# Side-chain requirements of a minibinder against a MazF family protein

The starting design was an 84-residue helical minibinder that laid its first and fourth helices against a largely loop-built surface of its target, a MazF family transcriptional regulator. All structures and binding changes described here were computed rather than measured.

Target sequence: MLRRGEIWRIDGARERLGLVISSDVYNGTDVPIVIVAEVVAEELLRDSPLAVAMGEYVIMPDRISAPMKKWFGECVDVADSDTMARVSRALRTLQNL

Starting binder sequence: SFMDIFLNAAEDEFTRVFLANGGLEKFLAKGMTEDEVEKELKKILKDAYKKLEKQLKSKKAKKEFKQVFKNFIKVIKKDYKKSQ

The two are predicted to dock like this:
């Protein structure tokens, strides 16, 4: 099962990195997708609005995708609680919540 | 950077349209061959492909977009084969 906070290589039409941001309740359903925030390794993007830095990675909470669960190849990292708190705060800001 | 954002958005649009038209379950229920799946995918995605392609100005960008579309079809066919 894919879990919120996991960073995966996603092998769809394009290979990408994504941080799972959908809840574990949603992820555990029969729905064929999960919701991710794009993860990139581009230093210039660290200064982007809402960007959350995690080592070499930049998590982009405003670049949301809904890839197929079947396309998740390899879990490459897990964001710690501090990183996820920052991501959650960015998502709340994005949605004016 | 524009092309990366555009191509990710294109894949998401293809995925949304594919699922809206029944996803893999439709193909499995009909017992389609992989060739039939490809033909049906091209039919389902035709309008989305045309609308997205129009937004690209260069021949190089259009070629890259076409490759992503081909890869999308390939990945869905792979998923279908595994589900049989």
């Amino acid at each position: 099962m894919l879990r919120r906070g996991e960073i995966w290589r996603i092998d769809g039409a394009r290979e990408r990195l994504g941080l799972v941001i959908s809840s574990d309740v949603y992820n555990g359903t029969d729905v064929p997708i999960v919701i991710v925030a794009e993860v990139v390794a581009e230093e210039l993007l660290r200064d982007s609005p809402l960007a959350v830095a995690m080592g070499e990675y930049v998590i982009m909470p405003d670049r949301i995708s809904a890839p197929m669960k079947k396309w998740f190849g390899e879990c490459v990292d897990v964001a710690d609680s501090d990183t996820m708190a920052r991501v959650s705060r960015a998502l709340r800001t994005l949605q004016n919540l | 950077s524009f092309m990366d954002i555009f191509l990710n958005a294109a894949e998401d649009e293809f995925t949304r349209v594919f699922l809206a038209n029944g996803g893999l379950e439709k193909f499995l229920a009909k017992g389609m061959t992989e060739d039939e799946v490809e033909k049906e995918l091209k039919k389902i995605l035709k309008d989305a492909y045309k609308k997205l392609e129009k937004q690209l100005k260069s021949k190089k960008a259009k070629k890259e977009f076409k490759q992503v579309f081909k890869n999308f079809i390939k990945v869905i066919k792979k998923d279908y084969k595994k589900s049989q």

In helix 1, binder D4, L7, N8 and E11 surrounded target R14, with E11 hydrogen bonding to the backbone of target A13 and R14. Binder I5, D12, T15 and L19 followed the target loop from R63 to M68. Helix 4 placed binder V68, N71, F72, V75 and D79 along target G12 to R14, K70 and W71, while binder L24 reached target K70 from helix 2. Each mutant was compared with the template, meaning the best design available at that point.

## 1. D12Y

The D12Y mutant was predicted to lose affinity for the target. In helix 1, the aspartate had rested against target S65 and hydrogen bonded to it. The tyrosine lay against target A66 instead, and binder E11 lost contact with target G12. The new ring contact probably did not repay the lost polar interaction.

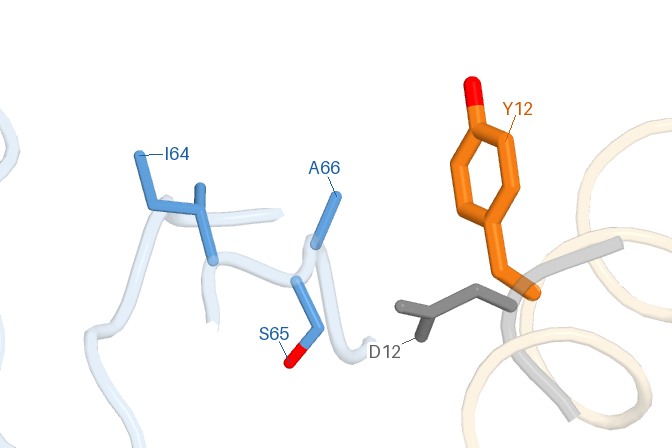
Binder D12Y beside target I64, S65 and A66, with the old side chain in gray, the new one in orange and target residues in blue. Here and below, any dashes link polar atoms that lie close in one sampled model; the text goes by what most predictions agree on, which may be fewer bonds.

## 2. N71W

Carrying N71W in helix 4, the binder was expected to attach less firmly. The asparagine had hydrogen bonded to the backbone of target A13, whereas the tryptophan covered target G12, A13 and W71 without that bond. Although binder D12 and V68 gained contacts, E11 no longer nestled against target G12 and A13, and L19 left target M68. The bulky ring may have unsettled the surrounding fit.

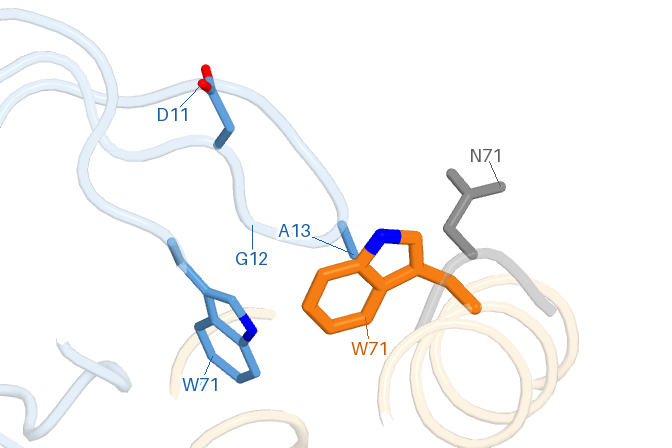
Binder N71W with target D11, G12, A13 and W71.

## 3. D4L, E11D, L19V and I76V

This mutant combined D4L, E11D and L19V in helix 1 with I76V in helix 4, and predicted binding was greatly diminished. In the template, D4 formed a salt bridge with target R14, E11 bonded to the target backbone, L19 touched target P32 and M68, and I76 grazed target W71. The mutant could not be placed reliably, leaving the cause unresolved.

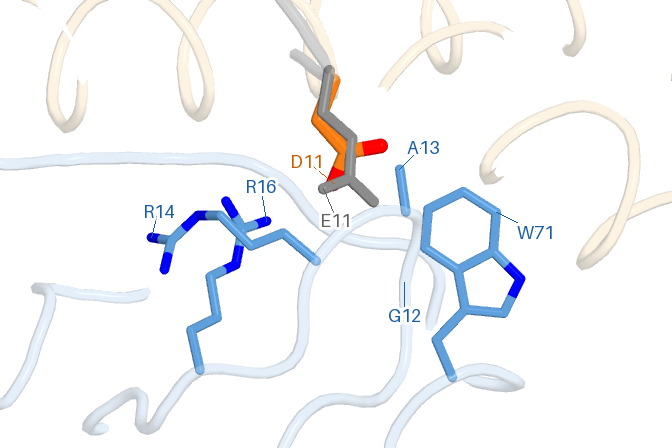
Binder E11D with target G12, A13, R14, R16 and W71.

## 4. N71Y and D79E

Together, N71Y and D79E severely hurt modelled binding. Both replaced hydrogen-bonding residues of helix 4, N71 having engaged the backbone of target A13 and D79 having engaged target W71 beside K70. Larger side chains may have spoiled these geometries, but no dependable binding mode emerged to confirm it.

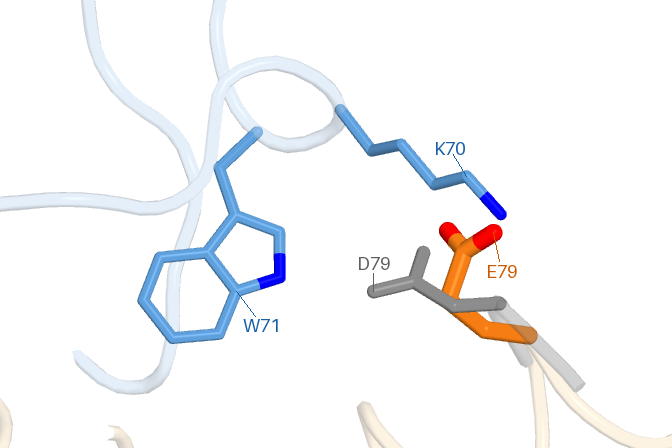
Binder D79E near target K70 and W71.

## 5. I5Y and L24R

The mutant with I5Y and L24R was predicted to lose affinity. Tyrosine preserved the contact that I5 had made with target R63. In helix 2, however, arginine replaced a leucine lying against target K70 and brought two positive charges together. Repulsion was a plausible cause, although neither substitution was examined alone.

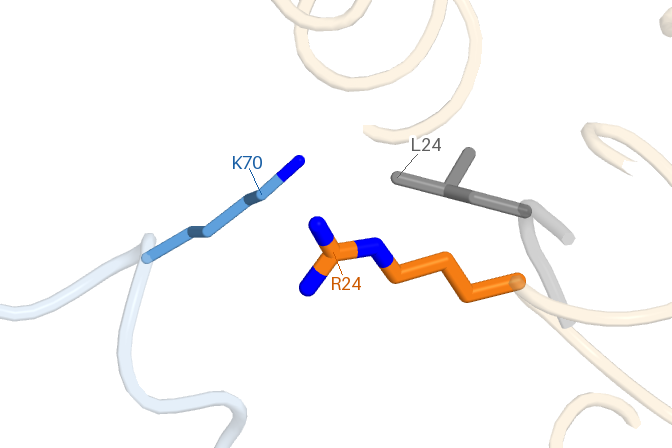
Binder L24R next to target K70.

## 6. L19F

With L19F in helix 1, the binder was expected to attach far less firmly. Phenylalanine kept the leucine's contacts with target P32 and M68 and also reached I33. Binder T15 nevertheless parted from target M68, and L24 from target K70, which gained a hydrogen bond from binder S83. The ring seemed too large to fit without displacing its neighbours.

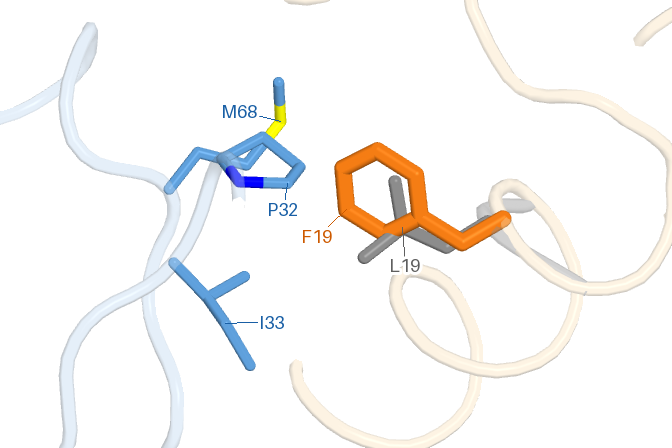
Binder L19F with target P32, I33 and M68.

## 7. D4Y and N71L

D4Y and N71L were examined together, and computed binding was sharply reduced. Y4 touched target R14 and V40 and hydrogen bonded to E38, but gave up the salt bridge to R14. Binder L71 stayed against target A13 without the asparagine's backbone bond, and target K70 again exchanged binder L24 for S83. The lost polar interactions may have outweighed the added contacts.

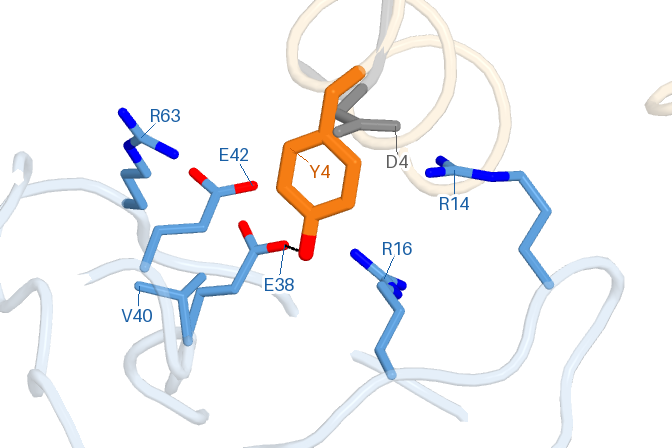
Binder D4Y among target R14, E38, V40, E42 and R63.

## 8. D4A, E11D, F72Y and V75M

The combination of D4A, E11D, F72Y and V75M badly hurt predicted binding. It removed the helix 1 charge paired with target R14 and shortened the glutamate that reached the target backbone. It also enlarged two helix 4 residues that had lain against target W71. The resulting complex was too uncertain to apportion the loss.

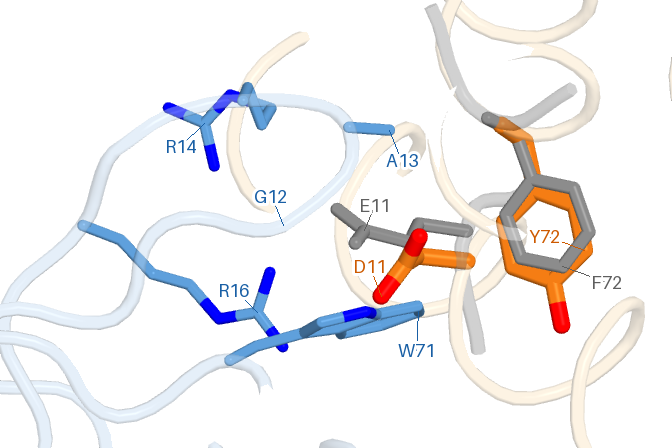
Binder E11D and F72Y with target G12, A13, R14, R16 and W71.

## 9. D79Q

The D79Q mutant was predicted to lose much of its affinity. Like the aspartate, glutamine touched target K70 and hydrogen bonded to W71, so its own contacts did not explain the result. Elsewhere, binder L24 lost target K70, while D12 gained a bond to the backbone of target A66. Removing a negative charge beside the lysine may have weakened this end of the interface.

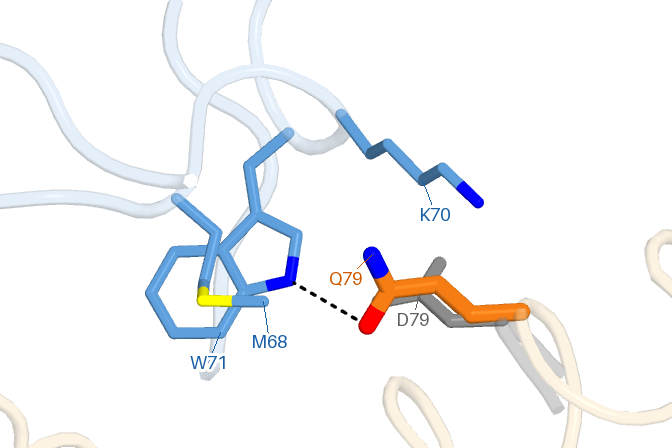
Binder D79Q with target M68, K70 and W71.

## 10. A9G

Carrying A9G, the binder was expected to attach more firmly, and this mutant became the template. Neither alanine nor glycine at this helix 1 position made a persistent contact with the target, so the contacts offered no explanation. Glycine usually makes a helix more flexible, and a small adjustment of neighbouring residues was possible but unproven.

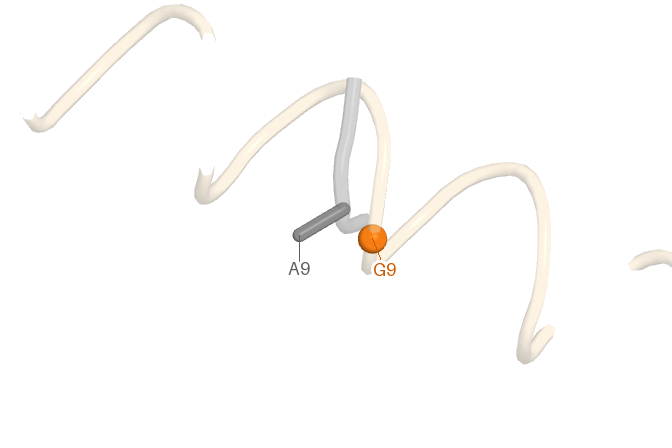
Binder A9G, with no target residue near enough to be drawn.

## 11. V75I and D79W

When V75I and D79W were introduced into helix 4, modelled binding was greatly diminished. Isoleucine retained the valine's contacts with target G12 and W71. Tryptophan spread across target M68, K70 and W71 but lacked the aspartate's charge and hydrogen bond. Target W71 also lost binder E11 and F72 while gaining I76, suggesting an unfavourable rearrangement around its ring.

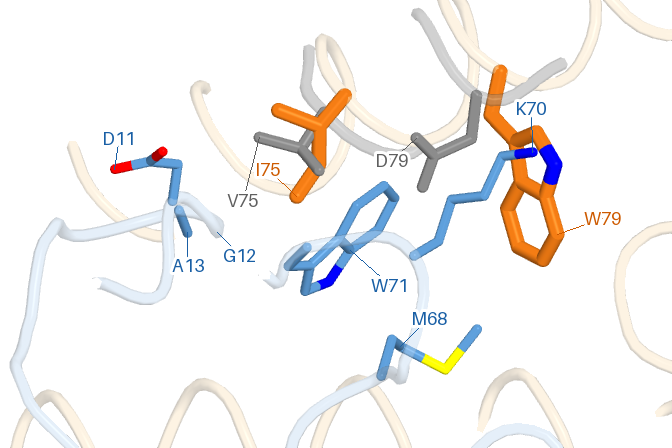
Binder V75I and D79W with target G12, M68, K70 and W71.

## 12. E34L

The E34L substitution was roughly neutral for predicted binding and was not carried forward at this stage. Position 34 lay in helix 3, where neither glutamate nor leucine consistently met the target, which probably explained its tolerance of so different a side chain.

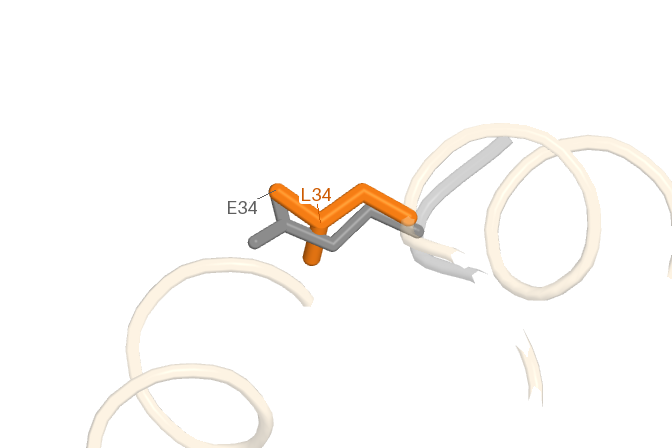
Binder E34L, with no target residue within drawing range.

## 13. V37I, V68F, V75F and D79E

The mutant bearing V37I, V68F, V75F and D79E was predicted to suffer a large loss of affinity. V37 lay off the interface in helix 3, whereas V68 had touched target R14, V75 target G12 and W71, and D79 target K70 and W71. Enlarging all three helix 4 residues may have crowded that face, though no trustworthy arrangement was obtained.

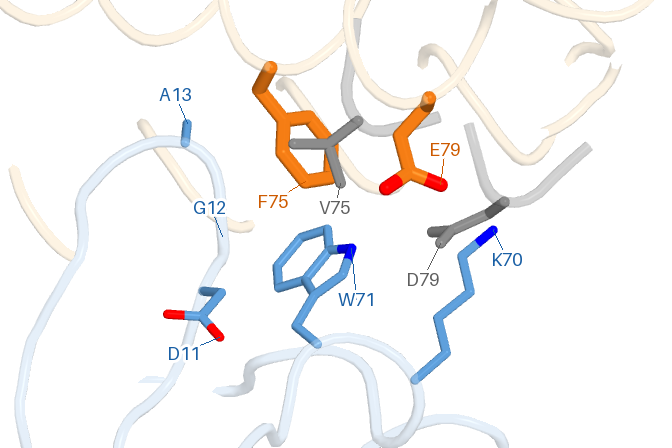
Binder V75F and D79E with target G12, A13, K70 and W71.

## 14. N8T and V68W

With N8T and V68W, the binder was expected to hold the target more firmly, and both substitutions entered the template. In the preceding template, N8 had hydrogen bonded to target R14 and E38 and leaned on R16, whereas threonine kept only the R14 bond. Position 68 moved from target R14 to A13.

Binder D12 and F72 gained contacts with target A66 and A13, respectively, while E11 fitted less closely against target G12 and A13 and binder N71 lost its backbone bond. These mixed changes did not reveal which substitution supplied the gain.

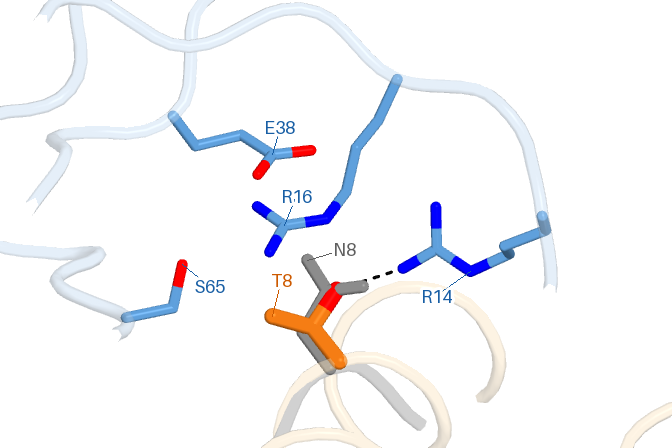
Binder N8T with target R14, R16, E38 and S65.

## 15. T8Y and E11A

T8Y and E11A were tested together in helix 1, and computed binding fell steeply. T8 had hydrogen bonded to target R14, while E11 had bonded to the backbone of target A13, formed a salt bridge with R16 and touched W71. Alanine could supply neither polar interaction, a likely contributor, but the mutant had no well-defined placement and the tyrosine's role remained unknown.

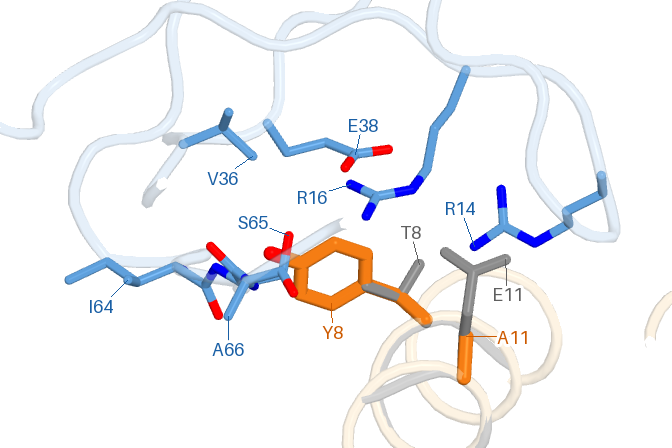
Binder E11A and T8Y laid onto the earlier design's pose, near target R14, R16, E38 and S65.

## 16. L7S, E34L, K50E and W68V

The set L7S, E34L, K50E and W68V helped predicted binding and was carried forward. S7 only brushed target R14, against which the leucine had rested, and the restored V68 only skimmed target A13, the tryptophan's former partner. Positions 34 and 50 in helix 3 stayed off the interface.

Binder N71 recovered its bond to the backbone of target A13, and E11 and V75 settled against target A13 and G12, respectively, although F72 lost A13. Smaller neighbours may have let this loop seat better, but no single substitution could be credited.

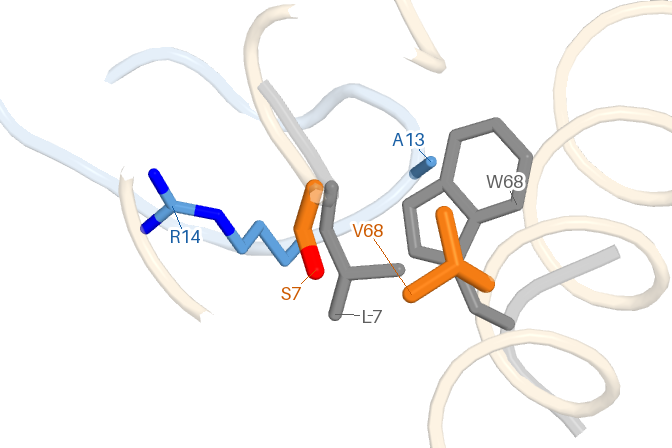
Binder W68V and L7S beside target A13 and R14.

## 17. E11V

The E11V mutant was predicted to lose a great deal of affinity. Valine still touched target A13 and W71 but could form neither the backbone hydrogen bond to A13 nor the salt bridge with target R16. A regained salt bridge between binder D4 and target R14 did not compensate. This isolated substitution suggested that the value of E11 lay chiefly in its well-placed carboxylate.

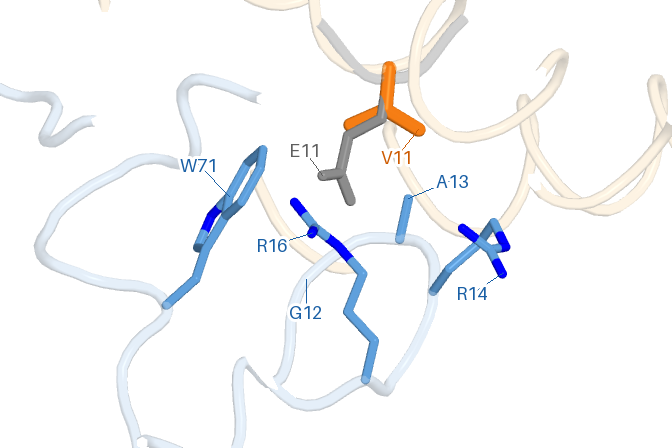
Binder E11V with target G12, A13, R14, R16 and W71.

## 18. D12L, L24D, V75L and D79A

Carrying D12L, L24D, V75L and D79A, the binder was expected to attach much less firmly. D12 and D79 had hydrogen bonded to the target's A66 backbone and W71, respectively, while L24 had met target K70 and V75 target G12 and W71. Losing both aspartates may have been costly, although the new contacts could not be established.

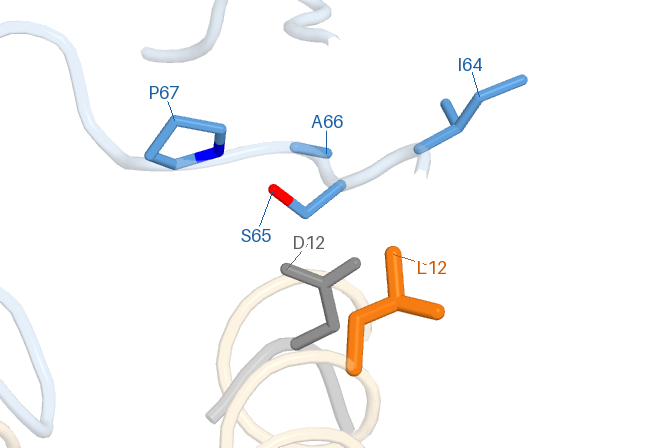
Binder D12L alongside target I64, S65, A66 and P67.

## 19. D4E, T8N, D12I and V75I

This mutant combined D4E, T8N, D12I and V75I, and modelled binding was greatly weakened. D4 had made a backbone hydrogen bond with target R14 near the like-charged E42, whereas E4 formed a salt bridge with target R63 but approached the acidic E38. N8 kept the bond to target R14 and added one to E38.

I12 touched target S65 and A66 without the aspartate's backbone bond, I75 lost the valine's contact with target G12, and binder L24 left target K70. These losses apparently outweighed the new polar contacts.

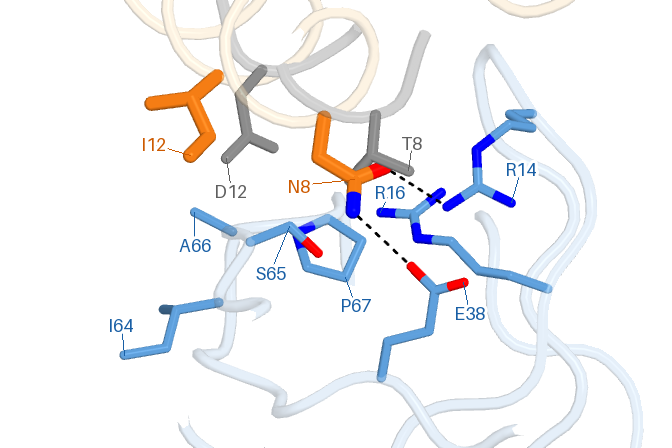
Binder T8N and D12I with target R14, R16, E38, S65 and A66.

## The final design and the preferences of the target

The best design was mutant 16, which differed from the start by L7S, N8T, A9G, E34L and K50E. It was predicted to bind far better than the starting design, through a confidently modelled interface.

Final binder sequence: SFMDIFSTGAEDEFTRVFLANGGLEKFLAKGMTLDEVEKELKKILKDAYEKLEKQLKSKKAKKEFKQVFKNFIKVIKKDYKKSQ

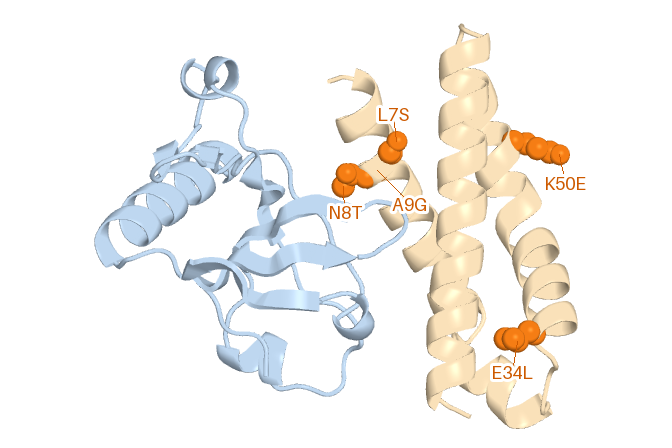
The final complex, with the target in pale blue, the binder in pale orange and side chains that differ from the start as orange spheres.

The predictions favoured polar side chains that reached the target's exposed loop backbone and basic residues. Single substitutions gave the strongest support to binder E11, which engaged target A13 and R16, and D79, beside target K70 and W71. They also favoured binder D12 and N71 over large aromatics, probably for their hydrogen bonds. Binder D4 and T8 provided polar contacts with target R14, although neither position was varied alone.

Around these residues, the favoured design retained hydrophobic or compact side chains: I5 against target R63, T15 and L19 against target M68, L24 against target K70, and F72 and V75 against target W71. Gains came in mutants that left these and the acidic residues intact, altering positions around target R14 or off the interface. The predictions argued against removing the carboxylates at binder positions 11 and 79, placing aromatic rings at 12, 19 or 71, and, more tentatively, enlarging V75 or setting a positive charge beside target K70.